User: I have a nanobody and its target, a DUF3006 domain-containing protein from Nanoarchaeota. How does the starting design sit?

Target: MYEGFLHLNEGLIYGVIREIKKDRILVEAGGERKYYDLEAIPMGISEGDYVRLFVRDGKVFFIEKLSREEYEEFRRILEDLIKLK

Starting nanobody: QVQLVETGGGLVQPGGSLKLSCAASGSTLRIFFAGWYRQAPGKQRELVATMFGDIPRNSEDSVKGRFTISRDNAKNTVYLQMNSLKPEDTAVYYCNADLLGLPIRSYWGQGTQVTVSS

Predicted starting complex, target first:
């Protein structure tokens, strides 16, 4: 619920890059891994990077690298939000 | 319905300044992430600056030191201060924001035109 539910709605995903191929990328979010289609290899993105991305129709629309600090802030905020539930 | 409203665009001479604003309409949820992006004719949309919680970051050296992202939590608004503007900064500027809810949802604004021309 925590990671999978929040990451897949609205096309927004916060996750970790596990694999980059010419035509697709493997993203881990909420302990689950899923392939998304790429039209081109993203510049400056490597395996192990923390990312914020948008998917439309199974294809990556935007992808942005996050720093470790930014990703940890997301995790902290998300944990606080769930605790209020 | 939730909408992001960008304001502050316009026509400015090289060397001038503009301040863009991005405010959420139709929601009381806090903006957690905000990003400014720009798209010039015939080019791909590119990241300009982000505000992640209270952590600001500029995306490219070409805007580093000239553009500053900031926020006003009381107004739930994010700003982009653009100084020392150059003709190559001409573009439509878009705001994207993630609002804190369950689920977290992301929204895009319709854009505001910035034109830098003598």
């Amino acid at each position: 619920m925590y990671e999978g539910f929040l990451h897949l709605n609205e096309g927004l995903i916060y996750g970790v890059i596990r694999e980059i191929k010419k035509d697709r990328i493997l993203v881990e979010a909420g302990g689950e891994r899923k392939y998304y289609d790429l039209e081109a290899i993203p510049m400056g993105i490597s395996e192990g990077d923390y990312v914020r991305l948008f998917v439309r129709d199974g294809k990556v629309f935007f992808i942005e690298k996050l720093s470790r600090e930014e990703y940890e802030e997301f995790r902290r905020i998300l944990e606080d939000l769930i605790k209020l539930k | 319905q939730v909408q992001l409203v960008e304001t502050g665009g316009g026509l400015v001479q090289p060397g001038g300044s503009l301040k863009l604003s991005c405010a959420a309409s139709g929601s009381t949820l806090r903006i957690f992430f905000a990003g400014w992006y720009r798209q010039a004719p015939g080019k791909q949309r590119e990241l300009v600056a982000t505000m992640f919680g209270d952590i600001p970051r500029n995306s490219e050296d070409s805007v580093k030191g000239r553009f500053t992202i900031s926020r006003d939590n009381a107004k739930n608004t994010v700003y982009l201060q653009m100084n020392s503007l150059k003709p190559e900064d001409t573009a439509v500027y878009y705001c994207n924001a993630d609002l804190l809810g369950l689920p977290i949802r992301s929204y895009w604004g319709q854009g505001t035109q910035v034109t830098v021309s003598s």

Advisor: All structures and effects here come from a prediction model, with no binding measured. Numbering is sequential along each chain, not by an antibody scheme.

The binder's CDR1 and CDR2 meet a target helix: F32 lies against F74 and I77, I55 against E69, E70 and E73, and R57 pairs with E70. From CDR3, N96, D98 and S106 make polar contacts with R52 on a target strand, while P103 touches the target's loop residue F5. The binder's framework Y37 hydrogen-bonds to the target's E64.

User: Is F52L expected to increase the binder's affinity for the target?

Advisor: Yes, an increase is expected. In CDR2, phenylalanine contacts the target's Y14, L66, E70 and F74. Leucine keeps E70 and F74 and adds E73, so a smaller, branched side chain may fit the helix better. This design becomes the incumbent, the best so far and the base for further edits.

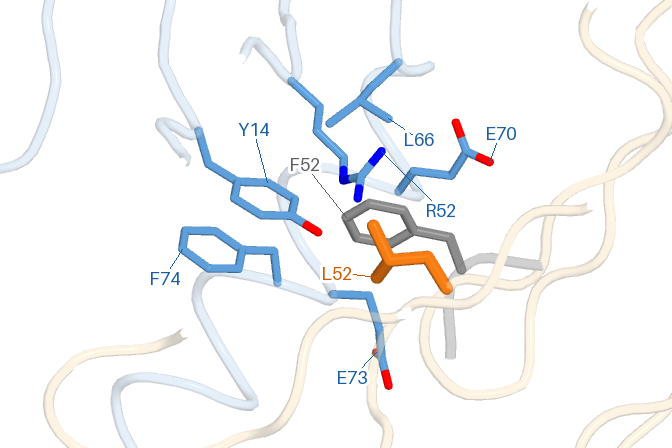
F52L near target Y14, L66, E70, E73 and F74, with the old side chain gray, the new orange and target residues blue. These views use one predicted model apiece and draw its polar contacts as dashes; a bond that most other predictions lack is treated as absent in the text.

User: Is the binder worse than the incumbent after R57M?

Advisor: Yes, it is predicted to bind far worse. This CDR2 arginine forms a salt bridge with the target's E70 and a hydrogen bond to its K65 backbone. Methionine has length but no charge or side-chain donor, and the variant finds no reliable pose.

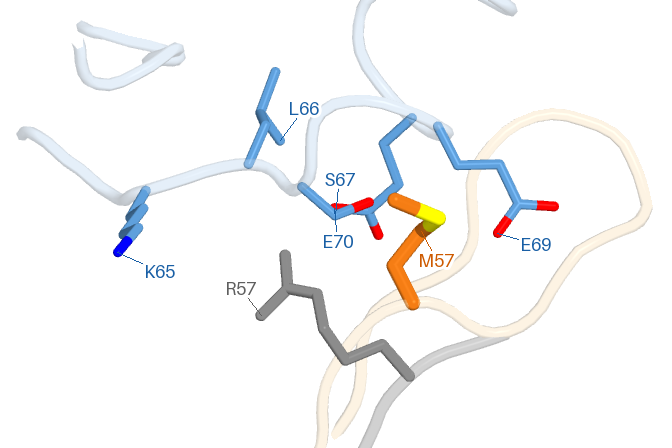
R57M overlaid on the earlier pose, near target K65 and E70.

User: What happens to binding in the G101S variant?

Advisor: It is predicted to go up. Both residues only graze the target's L81, but the binder's D98 gains packing against target Y14, and I104 against target L12. Serine may steady CDR3, being less flexible than glycine. The edit is kept.

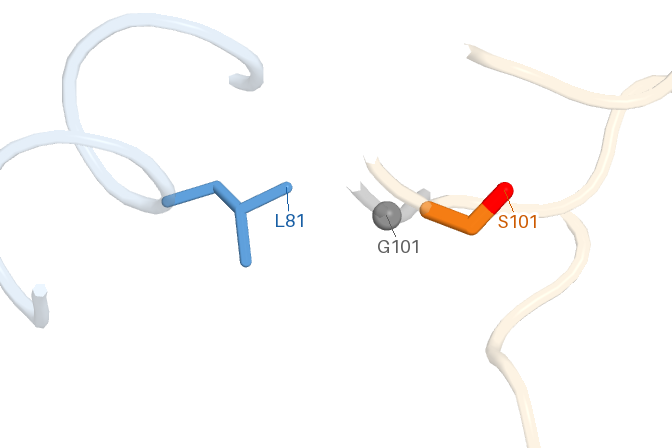
G101S beside target L81.

User: Should P103E raise affinity?

Advisor: No, a decrease is expected. This CDR3 proline brushes the target's L6, whereas glutamate makes no lasting contact, and the neighboring L102 loses target L81. Proline's rigid ring may matter for the loop's shape.

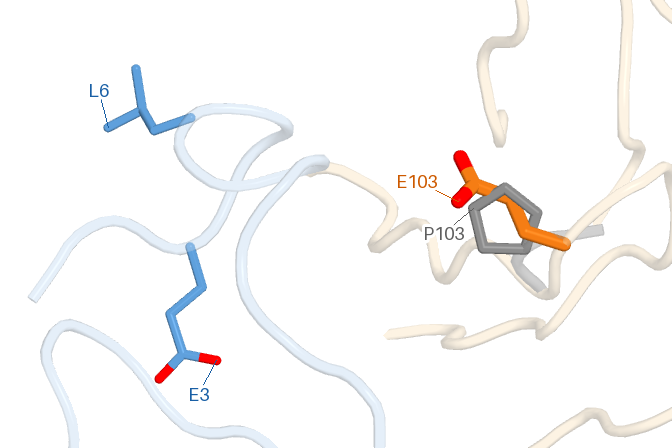
P103E near target E3 and L6.

User: Does R57I leave a worse binder than the incumbent?

Advisor: Yes, far worse in the prediction, with no dependable pose. Isoleucine is short and nonpolar, unable to replace arginine's bonds to the target's E70 and K65 backbone.

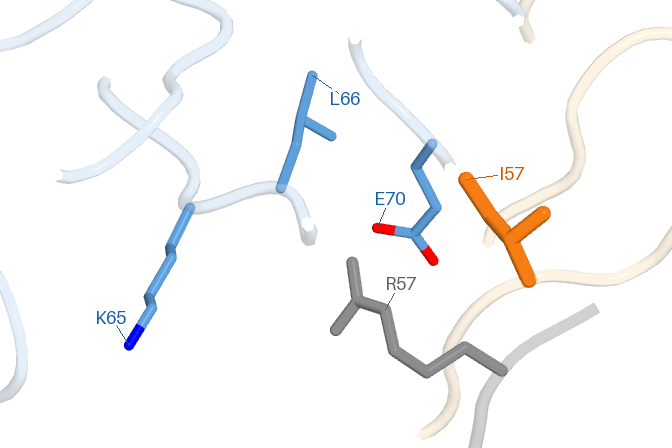
R57I near target K65, L66 and E70.

User: What happens to binding with R57Y?

Advisor: Predicted binding drops sharply, and the placement is again uncertain. Tyrosine can donate a hydrogen bond but has no positive charge for the target's E70, suggesting that a donor alone is insufficient.

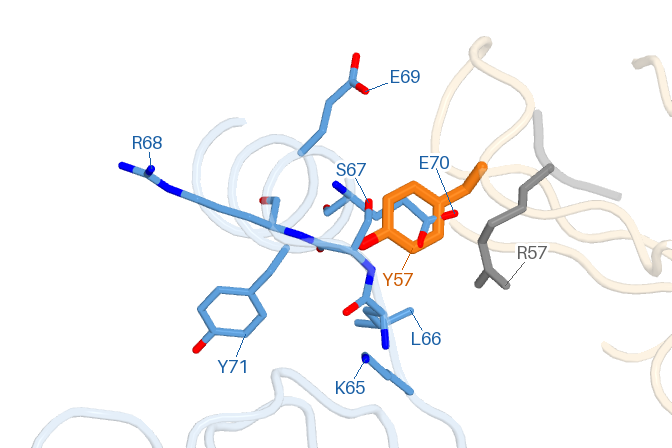
R57Y overlaid on the earlier pose, near target K65, E69 and E70.

User: Is F33H expected to improve affinity?

Advisor: No, a decrease is expected. Both rings lie against the target's R52 from CDR1. The binder's L102 gains target F5, but its W108 loses target F62. Phenylalanine's larger, electron-rich face may suit a positive arginine better than histidine's does.

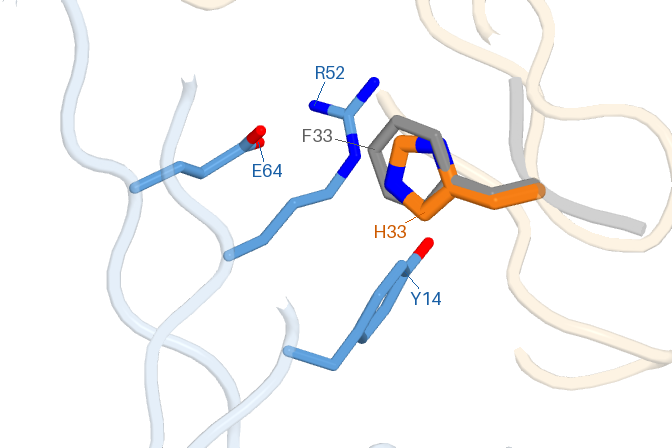
F33H near target Y14, R52 and E64.

User: Is the binder worse after step G53K?

Advisor: Yes, it is predicted to bind worse. Glycine in CDR2 hardly reaches the target's E73 and I77; lysine packs against both and forms a salt bridge with E73. Other contacts appear too, but the binder's L52 loses target F74. The added bulk may cost more in hydrophobic packing than the charge pair returns.

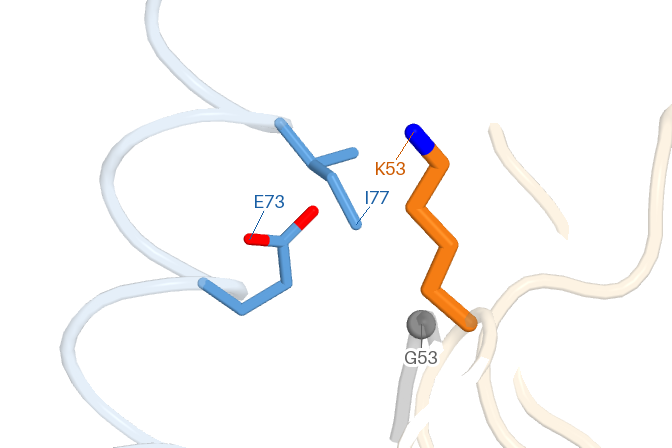
G53K beside target E73 and I77.

User: What does L29Y do to binding?

Advisor: Modelled binding goes up, although neither residue at this CDR1 position consistently touches the target. In CDR3, L102 trades the target's L81 for G4 and F5, and P103 gains the target's H7. The effect seems indirect, and the contacts do not reveal its route. The incumbent now includes Y29.

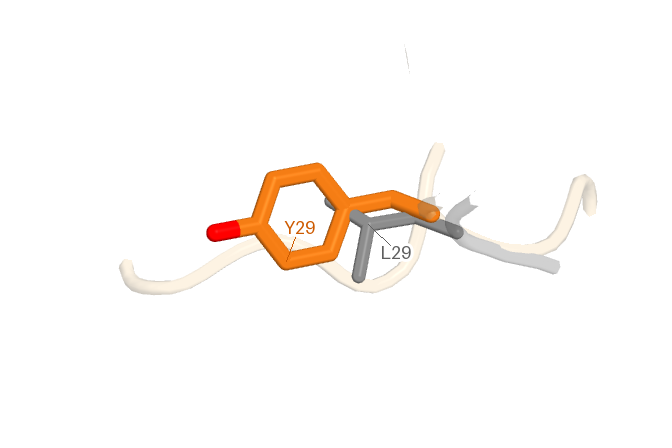
L29Y, with no target residue close enough to draw.

User: Is P103Y expected to increase affinity?

Advisor: No, a large decrease is expected. Proline now rests against the target's F5 and H7, while tyrosine only skims F5. The binder's L102 loses target G4 and F5, and I104 loses its backbone hydrogen bond with F5. Proline probably positions both neighbors.

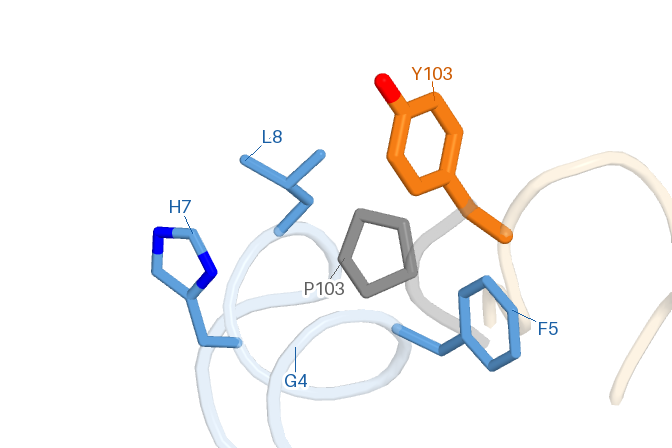
P103Y near target G4, F5 and H7.

User: Is the R57H variant a worse binder than the incumbent?

Advisor: Yes, it is computed to be far worse, with no settled pose. Histidine is shorter than arginine and mostly neutral, so it probably cannot engage the target's E70 and K65 backbone together.

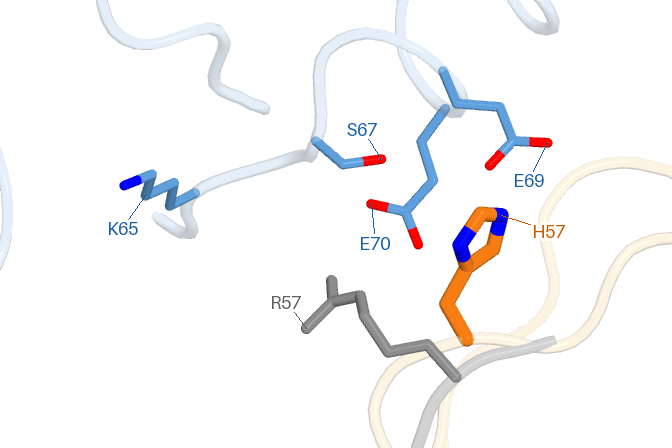
R57H overlaid on the earlier pose, near target K65 and E70.

User: What happens to binding with S106N?

Advisor: It is predicted to fall steeply. This CDR3 serine sits against the target's L12 and F54; asparagine retains only F54. The binder's Y37 also loses target R52 and F62, and I104 its packing on target F5. The space may be too tight for an amide.

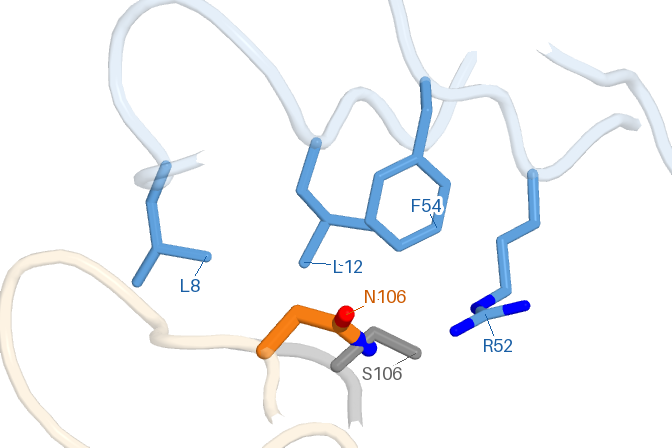
S106N near target L12, R52 and F54.

User: Would R57I increase affinity now that Y29 is present?

Advisor: No, a large decrease is again expected, without a trustworthy pose. Y29 does not make up for losing arginine's links to the target's E70 and K65.

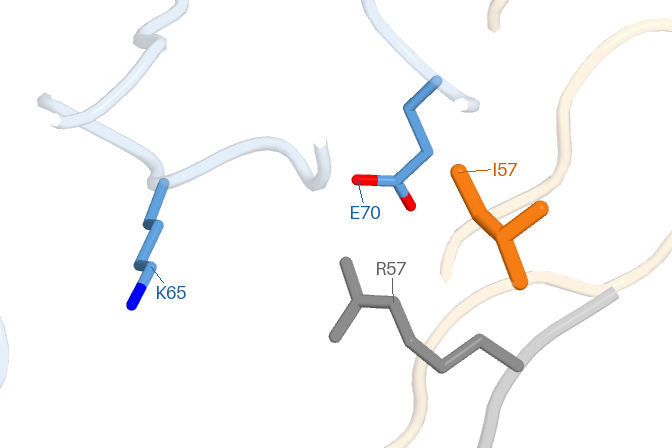
R57I beside target K65 and E70.

User: Does R30P make the binder worse?

Advisor: No, it is predicted to bind about the same. Neither residue keeps a target contact from this CDR1 position. The binder's R57 loses its hydrogen bond to target K65, and I104 its packing on target F5, at no clear cost. The incumbent stays.

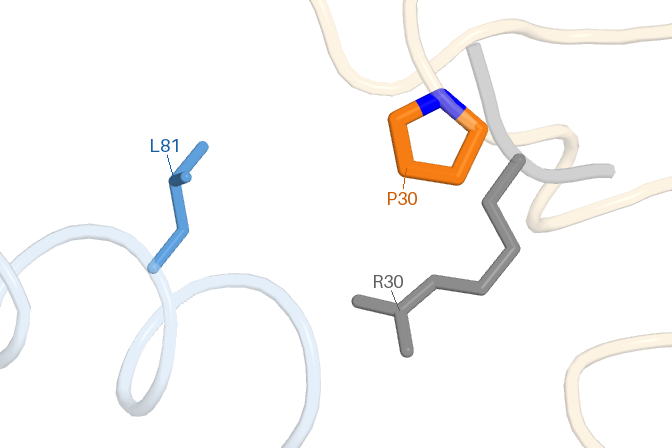
R30P with target L81.

User: What happens in the P103T step?

Advisor: Predicted binding falls a long way. Threonine gives up proline's contacts with the target's F5 and H7, and the binder's L102 and I104 loosen their hold on that loop. Framework R45 and W108 reach target F5, evidently without compensating.

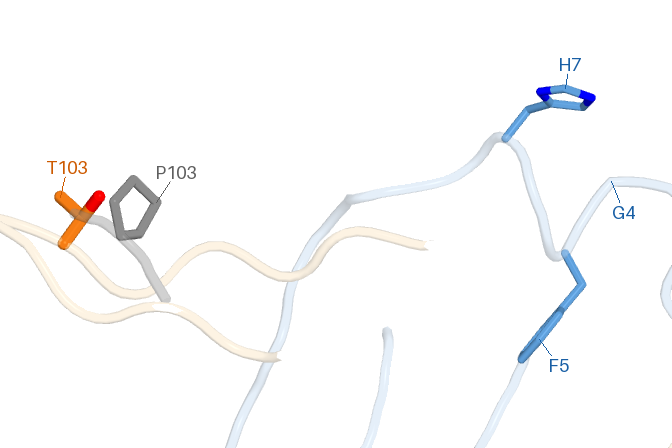
P103T near target G4, F5 and H7.

User: Is I104F expected to strengthen binding?

Advisor: No, a decrease is expected. This CDR3 isoleucine nestles among the target's F5, L6, L12, Y14 and F74, bonding backbone to backbone with F5. Phenylalanine keeps L12 and F74 and reaches L78, but loses the rest. Its bulk may push CDR3 away from the target's loop.

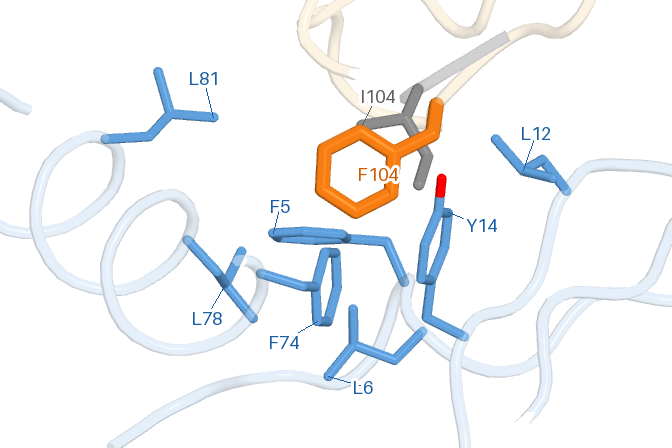
I104F among target F5, L6, L12, Y14, F74 and L78.

User: With Y29 in place, does P103E give a worse binder?

Advisor: Yes, far worse by prediction. Glutamate loses the target's H7 and only grazes F5. Farther off, the binder's Y37, L52 and D98 lose contacts with target R52, L66 and Y14, respectively. The penalty may be larger this time because proline has more contacts to lose.

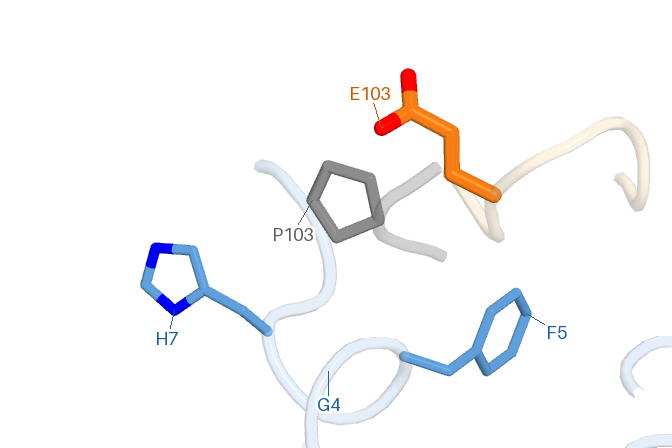
P103E near target G4, F5 and H7.

User: What happens to binding with N96D?

Advisor: It is predicted to drop greatly. This CDR3 asparagine hydrogen-bonds to the target's R52. Aspartate might seem a natural partner for arginine, but the pose shifts, leaving it against target F54, and the binder's Y37 loses target R52 and E64. A second negative charge near the binder's D98 may upset this polar network.

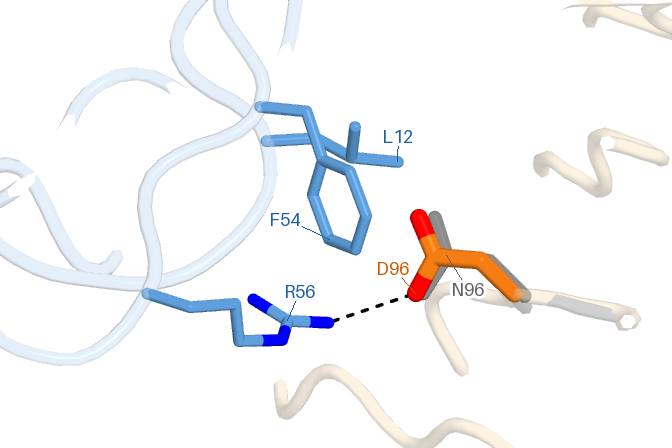
N96D near target L12, F54 and R56, with the old binder overlaid on the new pose.

User: Should P103D increase affinity?

Advisor: No, a large decrease is expected. Aspartate holds neither the target's F5 nor H7. The binder's S106 gains a hydrogen bond to target R52, but L102 leaves the target's loop and I104 loses its backbone bond there. Aromatic, polar and acidic replacements all fare poorly, pointing to proline's shape.

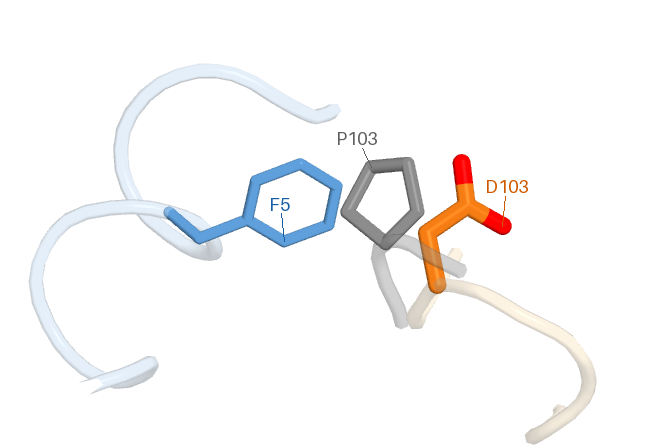
P103D near target F5, with the old binder overlaid on the new pose.

User: Which design comes out best overall?

Advisor: The one carrying F52L, G101S and L29Y. It is predicted to bind far better than the start, with a confidently modelled interface.

Final nanobody: QVQLVETGGGLVQPGGSLKLSCAASGSTYRIFFAGWYRQAPGKQRELVATMLGDIPRNSEDSVKGRFTISRDNAKNTVYLQMNSLKPEDTAVYYCNADLLSLPIRSYWGQGTQVTVSS

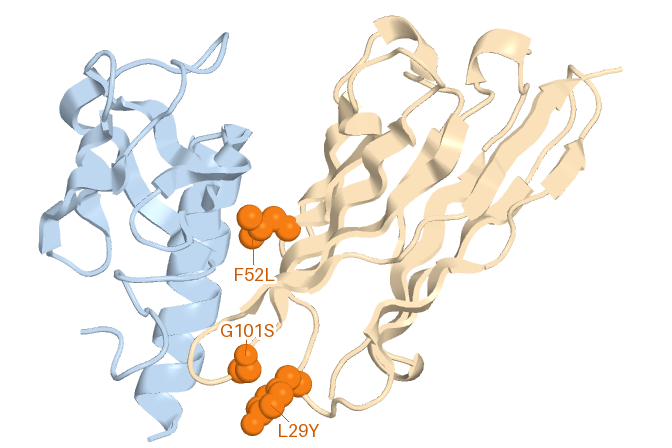
The final complex, with the target pale blue, the binder pale orange and the changed side chains as orange spheres.

User: What does this target want from a binder?

Advisor: At the target's helix, the predictions favor arginine at binder position 57, reaching E70 and the nearby K65 backbone, and leucine at 52 against F74. The binder's F32 and I55 also pack on this helix, though neither is varied.

Around the target's R52, they favor a binder with phenylalanine at 33 and neutral asparagine at 96, alongside the unvaried Y37 and D98. At the target's F5 loop and neighboring strands, they favor proline at binder position 103, isoleucine at 104 and a small serine at 106. The binder's S101 and Y29 seem to help indirectly, by settling CDR3.

The predictions argue against replacing the binder's R57 or P103, adding bulk at 53, 104 or 106, and placing an acid at 96. An extra charge pair is no guarantee of a gain if the surrounding packing suffers.